# Nanobody variants against Halomonas AlpA

The site on the Halomonas prophage CP4-57 regulatory protein (AlpA) posed a mixed chemical problem. Its helices and adjoining loop set tryptophans and small alanines among charged side chains and exposed backbone, so a binder had to cover nonpolar surface without stranding polar groups. Nothing was measured at the bench: all structures and outcomes here were computed.

Target sequence: MADPTRAATTGGNDTTAPEKQSASNAWHAWLSVKQLASRYGAHEATIWRWSREGRFVQPVKLAGNLTRWSLSDVESWEQAQREASA

Starting nanobody (VHH, 122 residues): ELQLVESGGGLVQAGGSLTVSCAASGFPFRLFGMGWSRQAPGKERELVAGINNGGRTTYADTVKGRFTISRDNAKNTLYLQMNSLKPEDTAMYYCARLAWNFDTGTWRADYWGQGTQVTVSG

The predicted pose of the binder on its target:
């Protein structure tokens, strides 16, 4: 009976750190400039310059002047880069 | 399926104005730079206006001050407002998707629509 581990929602009720760790993927789906620099093996300044110049995903200003990139946008951008290279 | 569909072309008198539009589908429009190219009979295709995914624009010298490129990411639509049209602006106008090629360090158009004809009489 305890085998319906296929519940679509992870953990069910994630209220431990409410606003910053909501059960939706909204907050987990954001990347910092530091995470992007690591992801692409580039300096943080390069990530900012790519975005400013329109060569990469545009960042989003979240509450409290927090600037982040949407993971889904980054993945969509990466997929488009792969298709263009083929 | 990736599609760029231009519309709004037509016949216009010299000195007149016209707006052409491009409906985009099949790709994440807001993540790409977009542009307008044109090709007159017997001439090479040239990019006349570009707009990157952050809204920054560029223009060919021949259209600067007369043409305005804009985009509506909510509608996946690209626009070109053409004012003070001249007979030499007569051409097939193509919507283009632009991408930065990190290997060559250049912008490239990697897809075009079928075009819309703009004819300027006089």

Numbering runs sequentially along each chain and follows no antibody scheme. In the starting binder's CDR1 loop, Arg30 formed a salt bridge with target Asp73, Leu31 lay against Asp73, Ser76 and Trp77, and Phe32 met Ala80. In CDR2, Asn52 and Asn53 hydrogen-bonded to the target stretch from Glu53 to Gln58. In CDR3, Trp100, Phe102 and Trp107 gathered around target Arg55. Each variant was made from, and compared with, the best design so far, called the parent.

## Variant 1: L31V

With L31V, the binder was predicted to hold the target far less firmly. Binder Leu31 had rested on target Asp73, Ser76 and Trp77, and the variant could not be placed reliably. In this parent, the interface may have depended on leucine's longer reach.

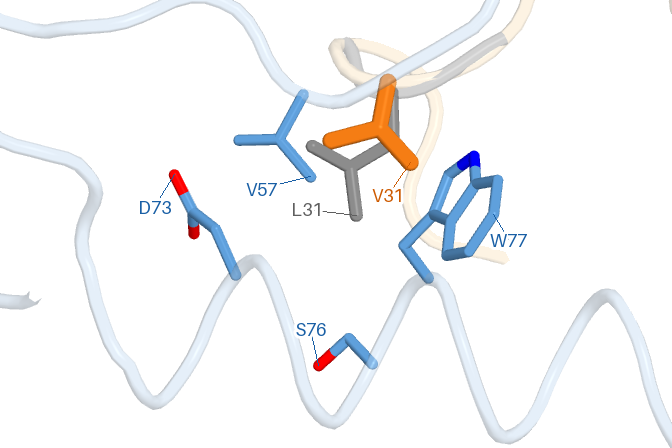
L31V laid onto the parent's pose, with the old side chain gray, the new one orange and target Val57, Asp73, Ser76 and Trp77 blue. In every panel, a dashed line is a polar contact in that particular model; the text goes by what most predictions agree on, which may be fewer bonds.

## Variant 2: F102L

Binding was modelled for F102L, which hurt it badly. Binder Phe102 had contacted target Trp50, Arg55 and Trp77, and leucine gave no dependable complex. A flat ring probably suited these planar side chains better than a smaller, branched group.

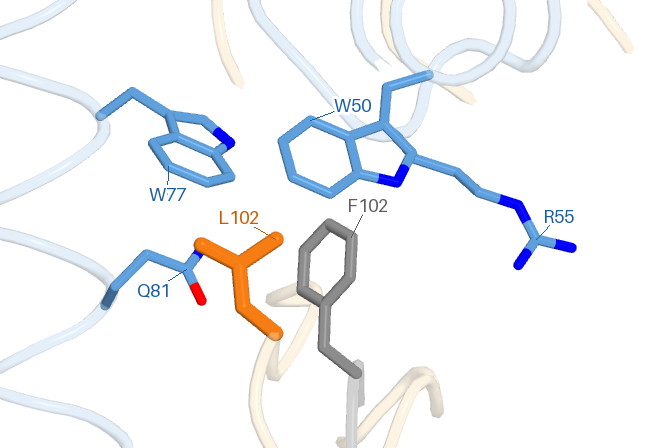
F102L beside target Trp50, Arg55, Trp77 and Gln81.

## Variant 3: F32W

The F32W variant, set against the parent, was a much weaker predicted binder. Binder Phe32 had covered target Ala80, whereas tryptophan left the binding geometry uncertain. The larger ring may not have fitted so close to the helix.

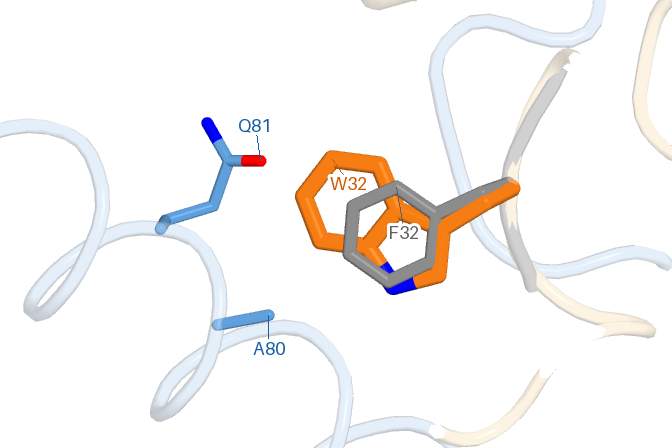
F32W overlaid on the parent's pose, near target Ala80 and Gln81.

## Variant 4: G54D and R108H

With G54D and R108H, the binder's computed hold loosened sharply. Binder Gly54 had only grazed target Gln58, and binder Arg108 target Ala84. No trustworthy arrangement emerged, and these faint contacts did not reveal which mutation was responsible.

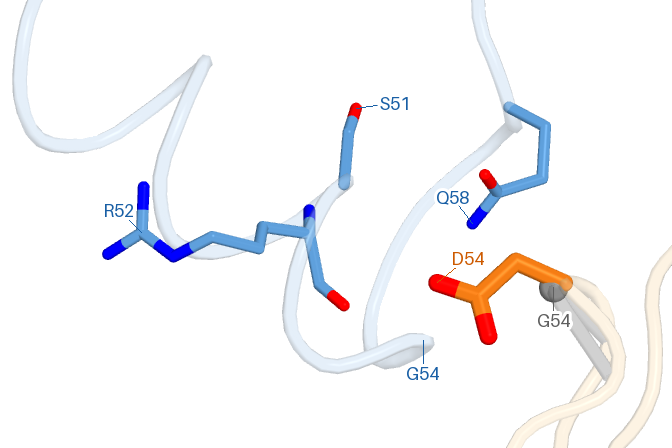
G54D overlaid on the parent's pose, near target Ser51, Arg52, Gly54 and Gln58.

## Variant 5: L31Y

The predicted effect of L31Y on binding, judged against the parent, was a reduction. Leucine's seat on target Asp73, Ser76 and Trp77 gave way to an uncertain placement. Tyrosine was perhaps too bulky for this spot.

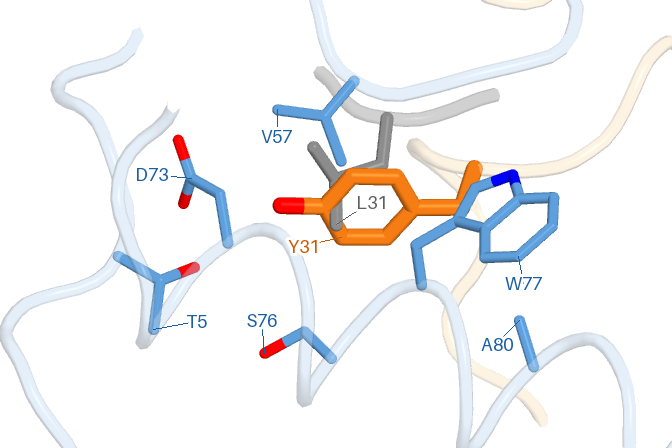
L31Y with target residues including Asp73, Ser76 and Trp77.

## Variant 6: G54N

In the G54N variant, the modelled association was weaker than in the parent. Binder Gly54 had brushed target Gln58, and asparagine yielded no reliable complex. An amide here may have shed water without finding a compensating hydrogen bond.

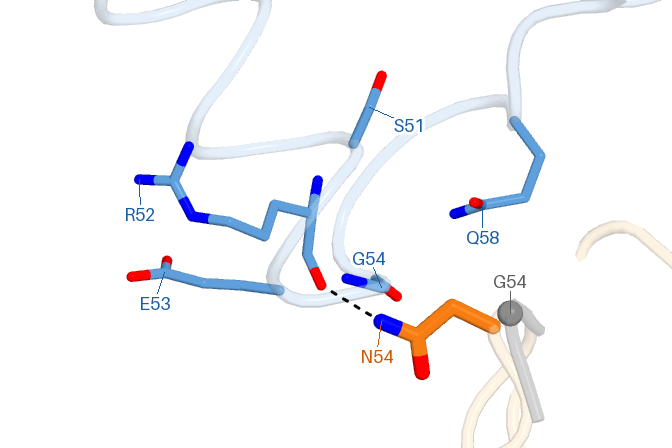
G54N near target Ser51, Arg52, Glu53, Gly54 and Gln58.

## Variant 7: W100L

With W100L, the binder was expected to grip the target much less firmly. Binder Trp100 had lain against target Arg55, and the leucine variant found no convincing position. Aromatic rings can attract arginine's positive charge, an interaction plausibly lost here. The starting design remained the parent.

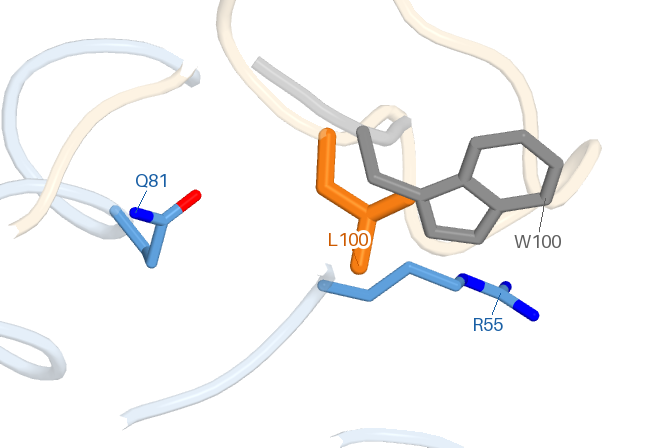
W100L beside target Arg55 and Gln81.

## Variant 8: A99V and D110Y

Binding was computed for A99V with D110Y, and the pair helped. Binder Ala99 had lacked a steady contact, but Val99 reached target Gln81 and Ala84. Binder Tyr110 settled onto Ala84, which aspartate had only skimmed.

Elsewhere, binder Phe32 gained contact with target Trp77, binder Arg97 formed a salt bridge with target Glu83, and the backbone of binder Trp100 hydrogen-bonded to target Gln81. Added nonpolar surface and the removal of a negative charge near Glu83 could both have contributed, though this variant did not separate the mutations. Both were carried forward.

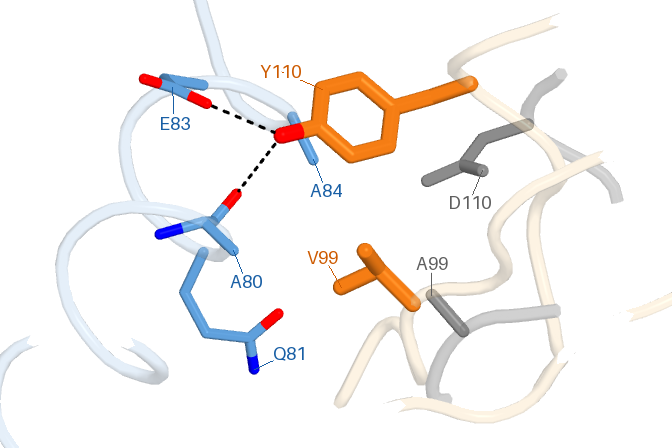
D110Y and A99V with target Ala80, Gln81, Glu83 and Ala84.

## Variant 9: N52Y

Set against the new parent, N52Y was predicted to be a far weaker binder. Binder Asn52 had hydrogen-bonded to the backbone of target Glu53 and touched target Gly54. Tyrosine gave no credible pose, suggesting that a large ring could not stand in for the compact amide.

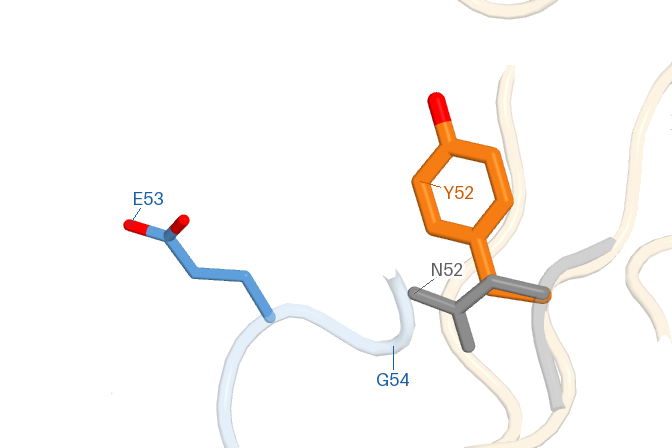
N52Y overlaid on the parent's pose, beside target Glu53 and Gly54.

## Variant 10: G54L

With G54L, the modelled hold on the target tightened. Where glycine had scarcely reached target Gln58, binder Leu54 pressed against both Gln58 and target Gly54. The pose shifted, binder Arg56 gained a hydrogen bond to the backbone of target Arg52, and binder Asn52 lost its packing against target Gly54. Given the result with asparagine, the benefit seemed to come from nonpolar surface more than size alone. This variant became the parent.

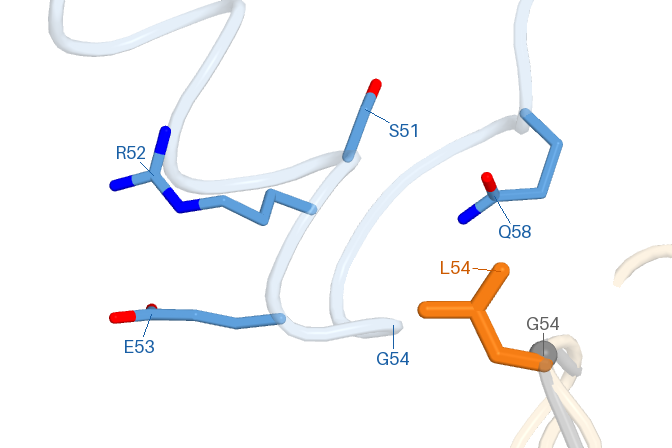
G54L with the old binder laid onto the new pose, near target Arg52, Gly54 and Gln58.

## Variant 11: N52H

The computed effect of N52H on binding was a large reduction. Binder His52 touched target Gly54 but lacked asparagine's hydrogen bond to the backbone of target Glu53. Together with N52Y, this suggested that the bond mattered more than added packing.

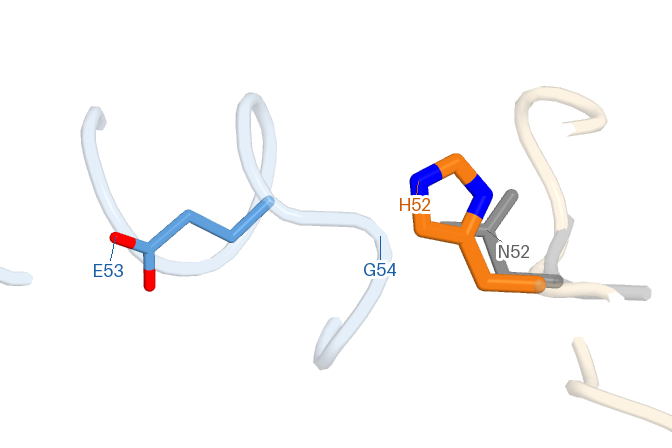
N52H beside target Glu53 and Gly54.

## Variant 12: R30H and Y110N

In the variant carrying R30H and Y110N, predicted binding was weaker than in the parent. Binder Arg30's salt bridge with target Asp73 dwindled to a glancing contact from histidine, which is shorter and mostly neutral. Binder Tyr110 had covered target Glu83 and Ala84 and hydrogen-bonded to the Glu83 backbone. In a shifted pose, Asn110 kept Ala84 and bonded to the backbone of target Ala80 instead. Either mutation could have caused the decline.

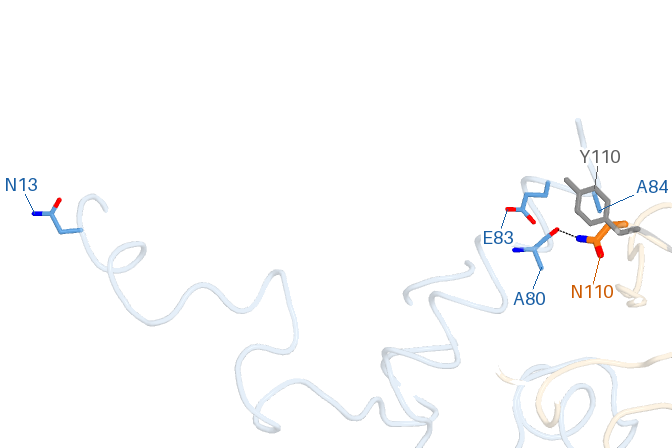
Y110N with target Asn13, Ala80, Glu83 and Ala84.

## Variant 13: L54G and G105E

With L54G and G105E, the modelled binder held the target less firmly. Removing binder Leu54 traded packing against target Gly54 and Gln58 for a faint touch on Gln58. The pose moved, and binder Arg56 lost its backbone hydrogen bond while binder Asn52 regained target Gly54. Binder position 105 made no steady contact with either side chain, so losing leucine was the likelier cause, although the added charge could not be excluded.

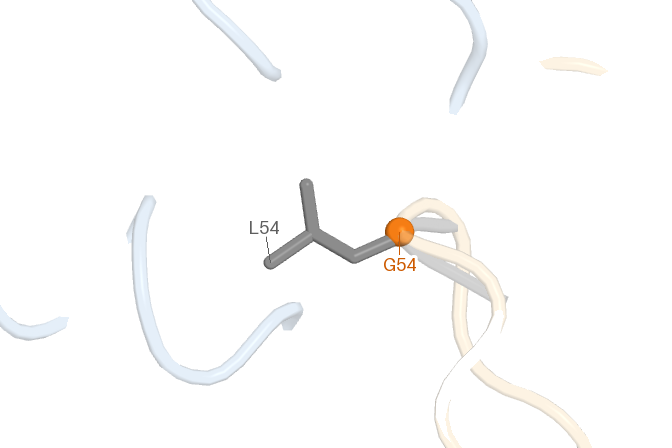
L54G with the old binder laid onto the new pose and no target residue near enough to draw.

## Variant 14: N53Y and Y110W

Binding was predicted for N53Y with Y110W, and the pair hurt it severely. Binder Asn53 had nestled against target Gly54 and Gln58, hydrogen-bonding to Gln58 and the Phe56 backbone, while binder Tyr110 had engaged target Glu83 and Ala84. The variant could not be positioned with confidence. Both mutations added bulk where hydrogen bonds had formed, and either might have disrupted them.

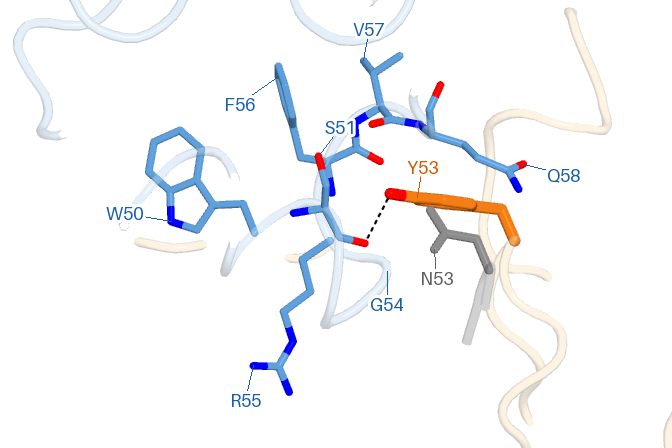
N53Y among target residues including Gly54, Phe56 and Gln58.

## Variant 15: V99A and F102W

The variant with V99A and F102W was a weaker predicted binder than the parent. Binder Val99 had been resting on target Ala80 and Ala84, whereas alanine only grazed Gln81 and Ala84. At binder position 102, tryptophan kept target Trp50 but exchanged Trp77 for Arg55. Lost nonpolar packing at either position could have explained the result.

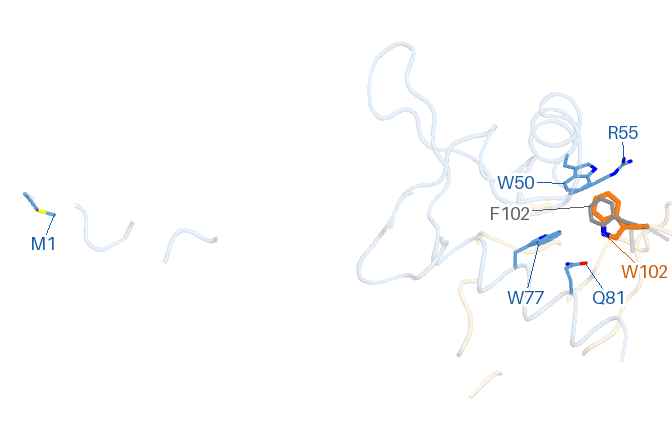
F102W with target residues including Trp50, Arg55 and Trp77.

## Variant 16: P28Y

With P28Y, the binder's expected hold was essentially unchanged. Proline and tyrosine both lay against target Ser76, so the larger side chain found no new partner. The parent kept Pro28.

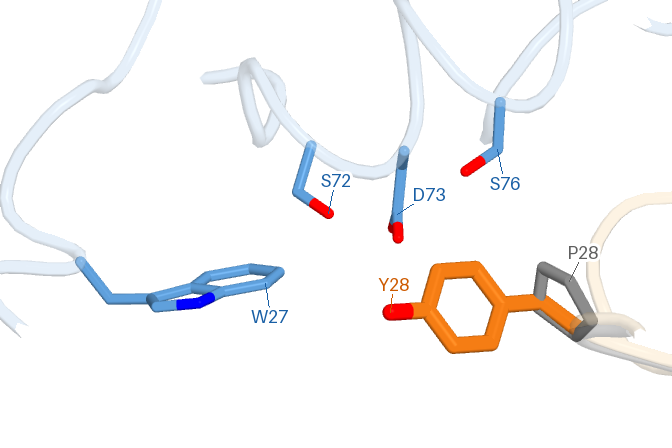
P28Y near target Trp27, Ser72, Asp73 and Ser76.

## Variant 17: Y110D

The modelled effect of Y110D on binding, judged against the parent, was a steep reduction. Tyrosine's packing against target Glu83 and Ala84 and its backbone hydrogen bond gave way to a marginal contact with Ala84. The pose shifted, and binder Phe32 lost target Trp77. This single reversal showed that Tyr110 mattered in its own right, probably because the ring covered the helix whereas aspartate was short and repelled by Glu83.

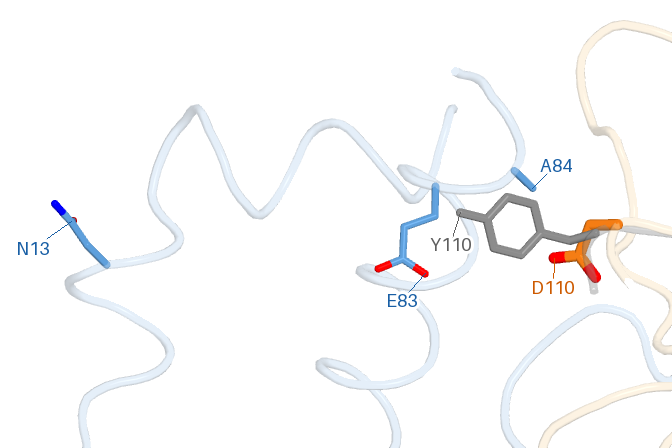
Y110D with target Asn13, Glu83 and Ala84.

## Variant 18: L31V

In this L31V variant, predicted binding was stronger than in the parent. Binder Leu31 by now lay against only target Asp73, and valine preserved that contact while the pose shifted and binder Phe32 gained target Ser76. The same mutation had been very damaging in the starting design. With more support from CDR2 and CDR3, a shorter side chain may have let the neighbouring ring settle closer. Val31 was retained.

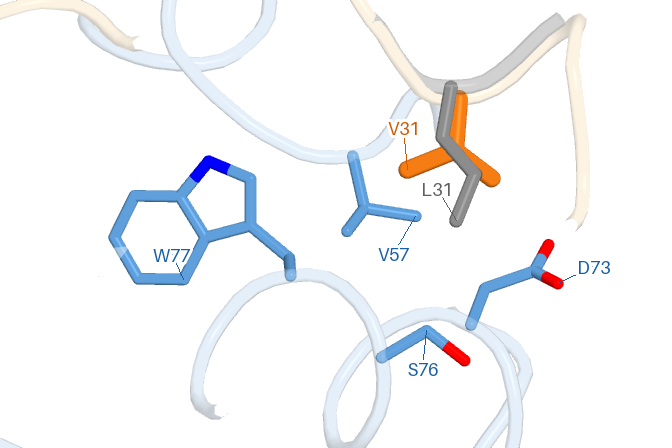
L31V beside target Val57, Asp73, Ser76 and Trp77.

## The design with L31V, G54L, A99V and D110Y

The best design overall carried these four mutations. Its interface was modelled with confidence, and it was predicted to bind far better than the start.

Final sequence: ELQLVESGGGLVQAGGSLTVSCAASGFPFRVFGMGWSRQAPGKERELVAGINNLGRTTYADTVKGRFTISRDNAKNTLYLQMNSLKPEDTAMYYCARLVWNFDTGTWRAYYWGQGTQVTVSG

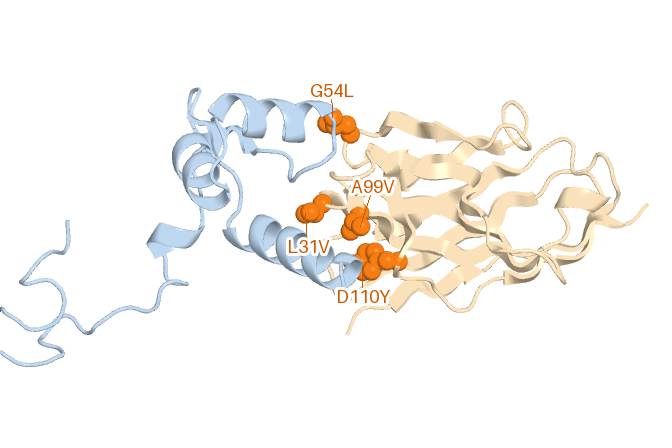
The whole final complex, with the target pale blue, the binder pale orange and the side chains changed from the start as orange spheres.

## What this target wants from a binder

Along the target helix, the predictions favored nonpolar cover for Ala80 and Ala84, supplied by binder Phe32, Val99 and Tyr110. Tyr110 had direct support, whereas Val99 was never tested alone. Binder Arg30 and Arg97 flanked this patch with salt bridges to target Asp73 and Glu83, although their separate contributions were not established.

Around the target loop, the predictions favored small amides at binder positions 52 and 53 for backbone hydrogen bonds, with leucine at 54. They also favored aromatic rings in CDR3, with binder Trp100 against target Arg55 and binder Phe102 against target Trp50 and Trp77.

On the binder, they disfavored rings at 52, polar side chains at 54, tyrosine at 31, tryptophan at 32, leucine at 100 or 102, and aspartate at 110. Valine at 31 was favored only after the rest of the interface had changed, so a mutation rejected in one parent can be worth testing in another.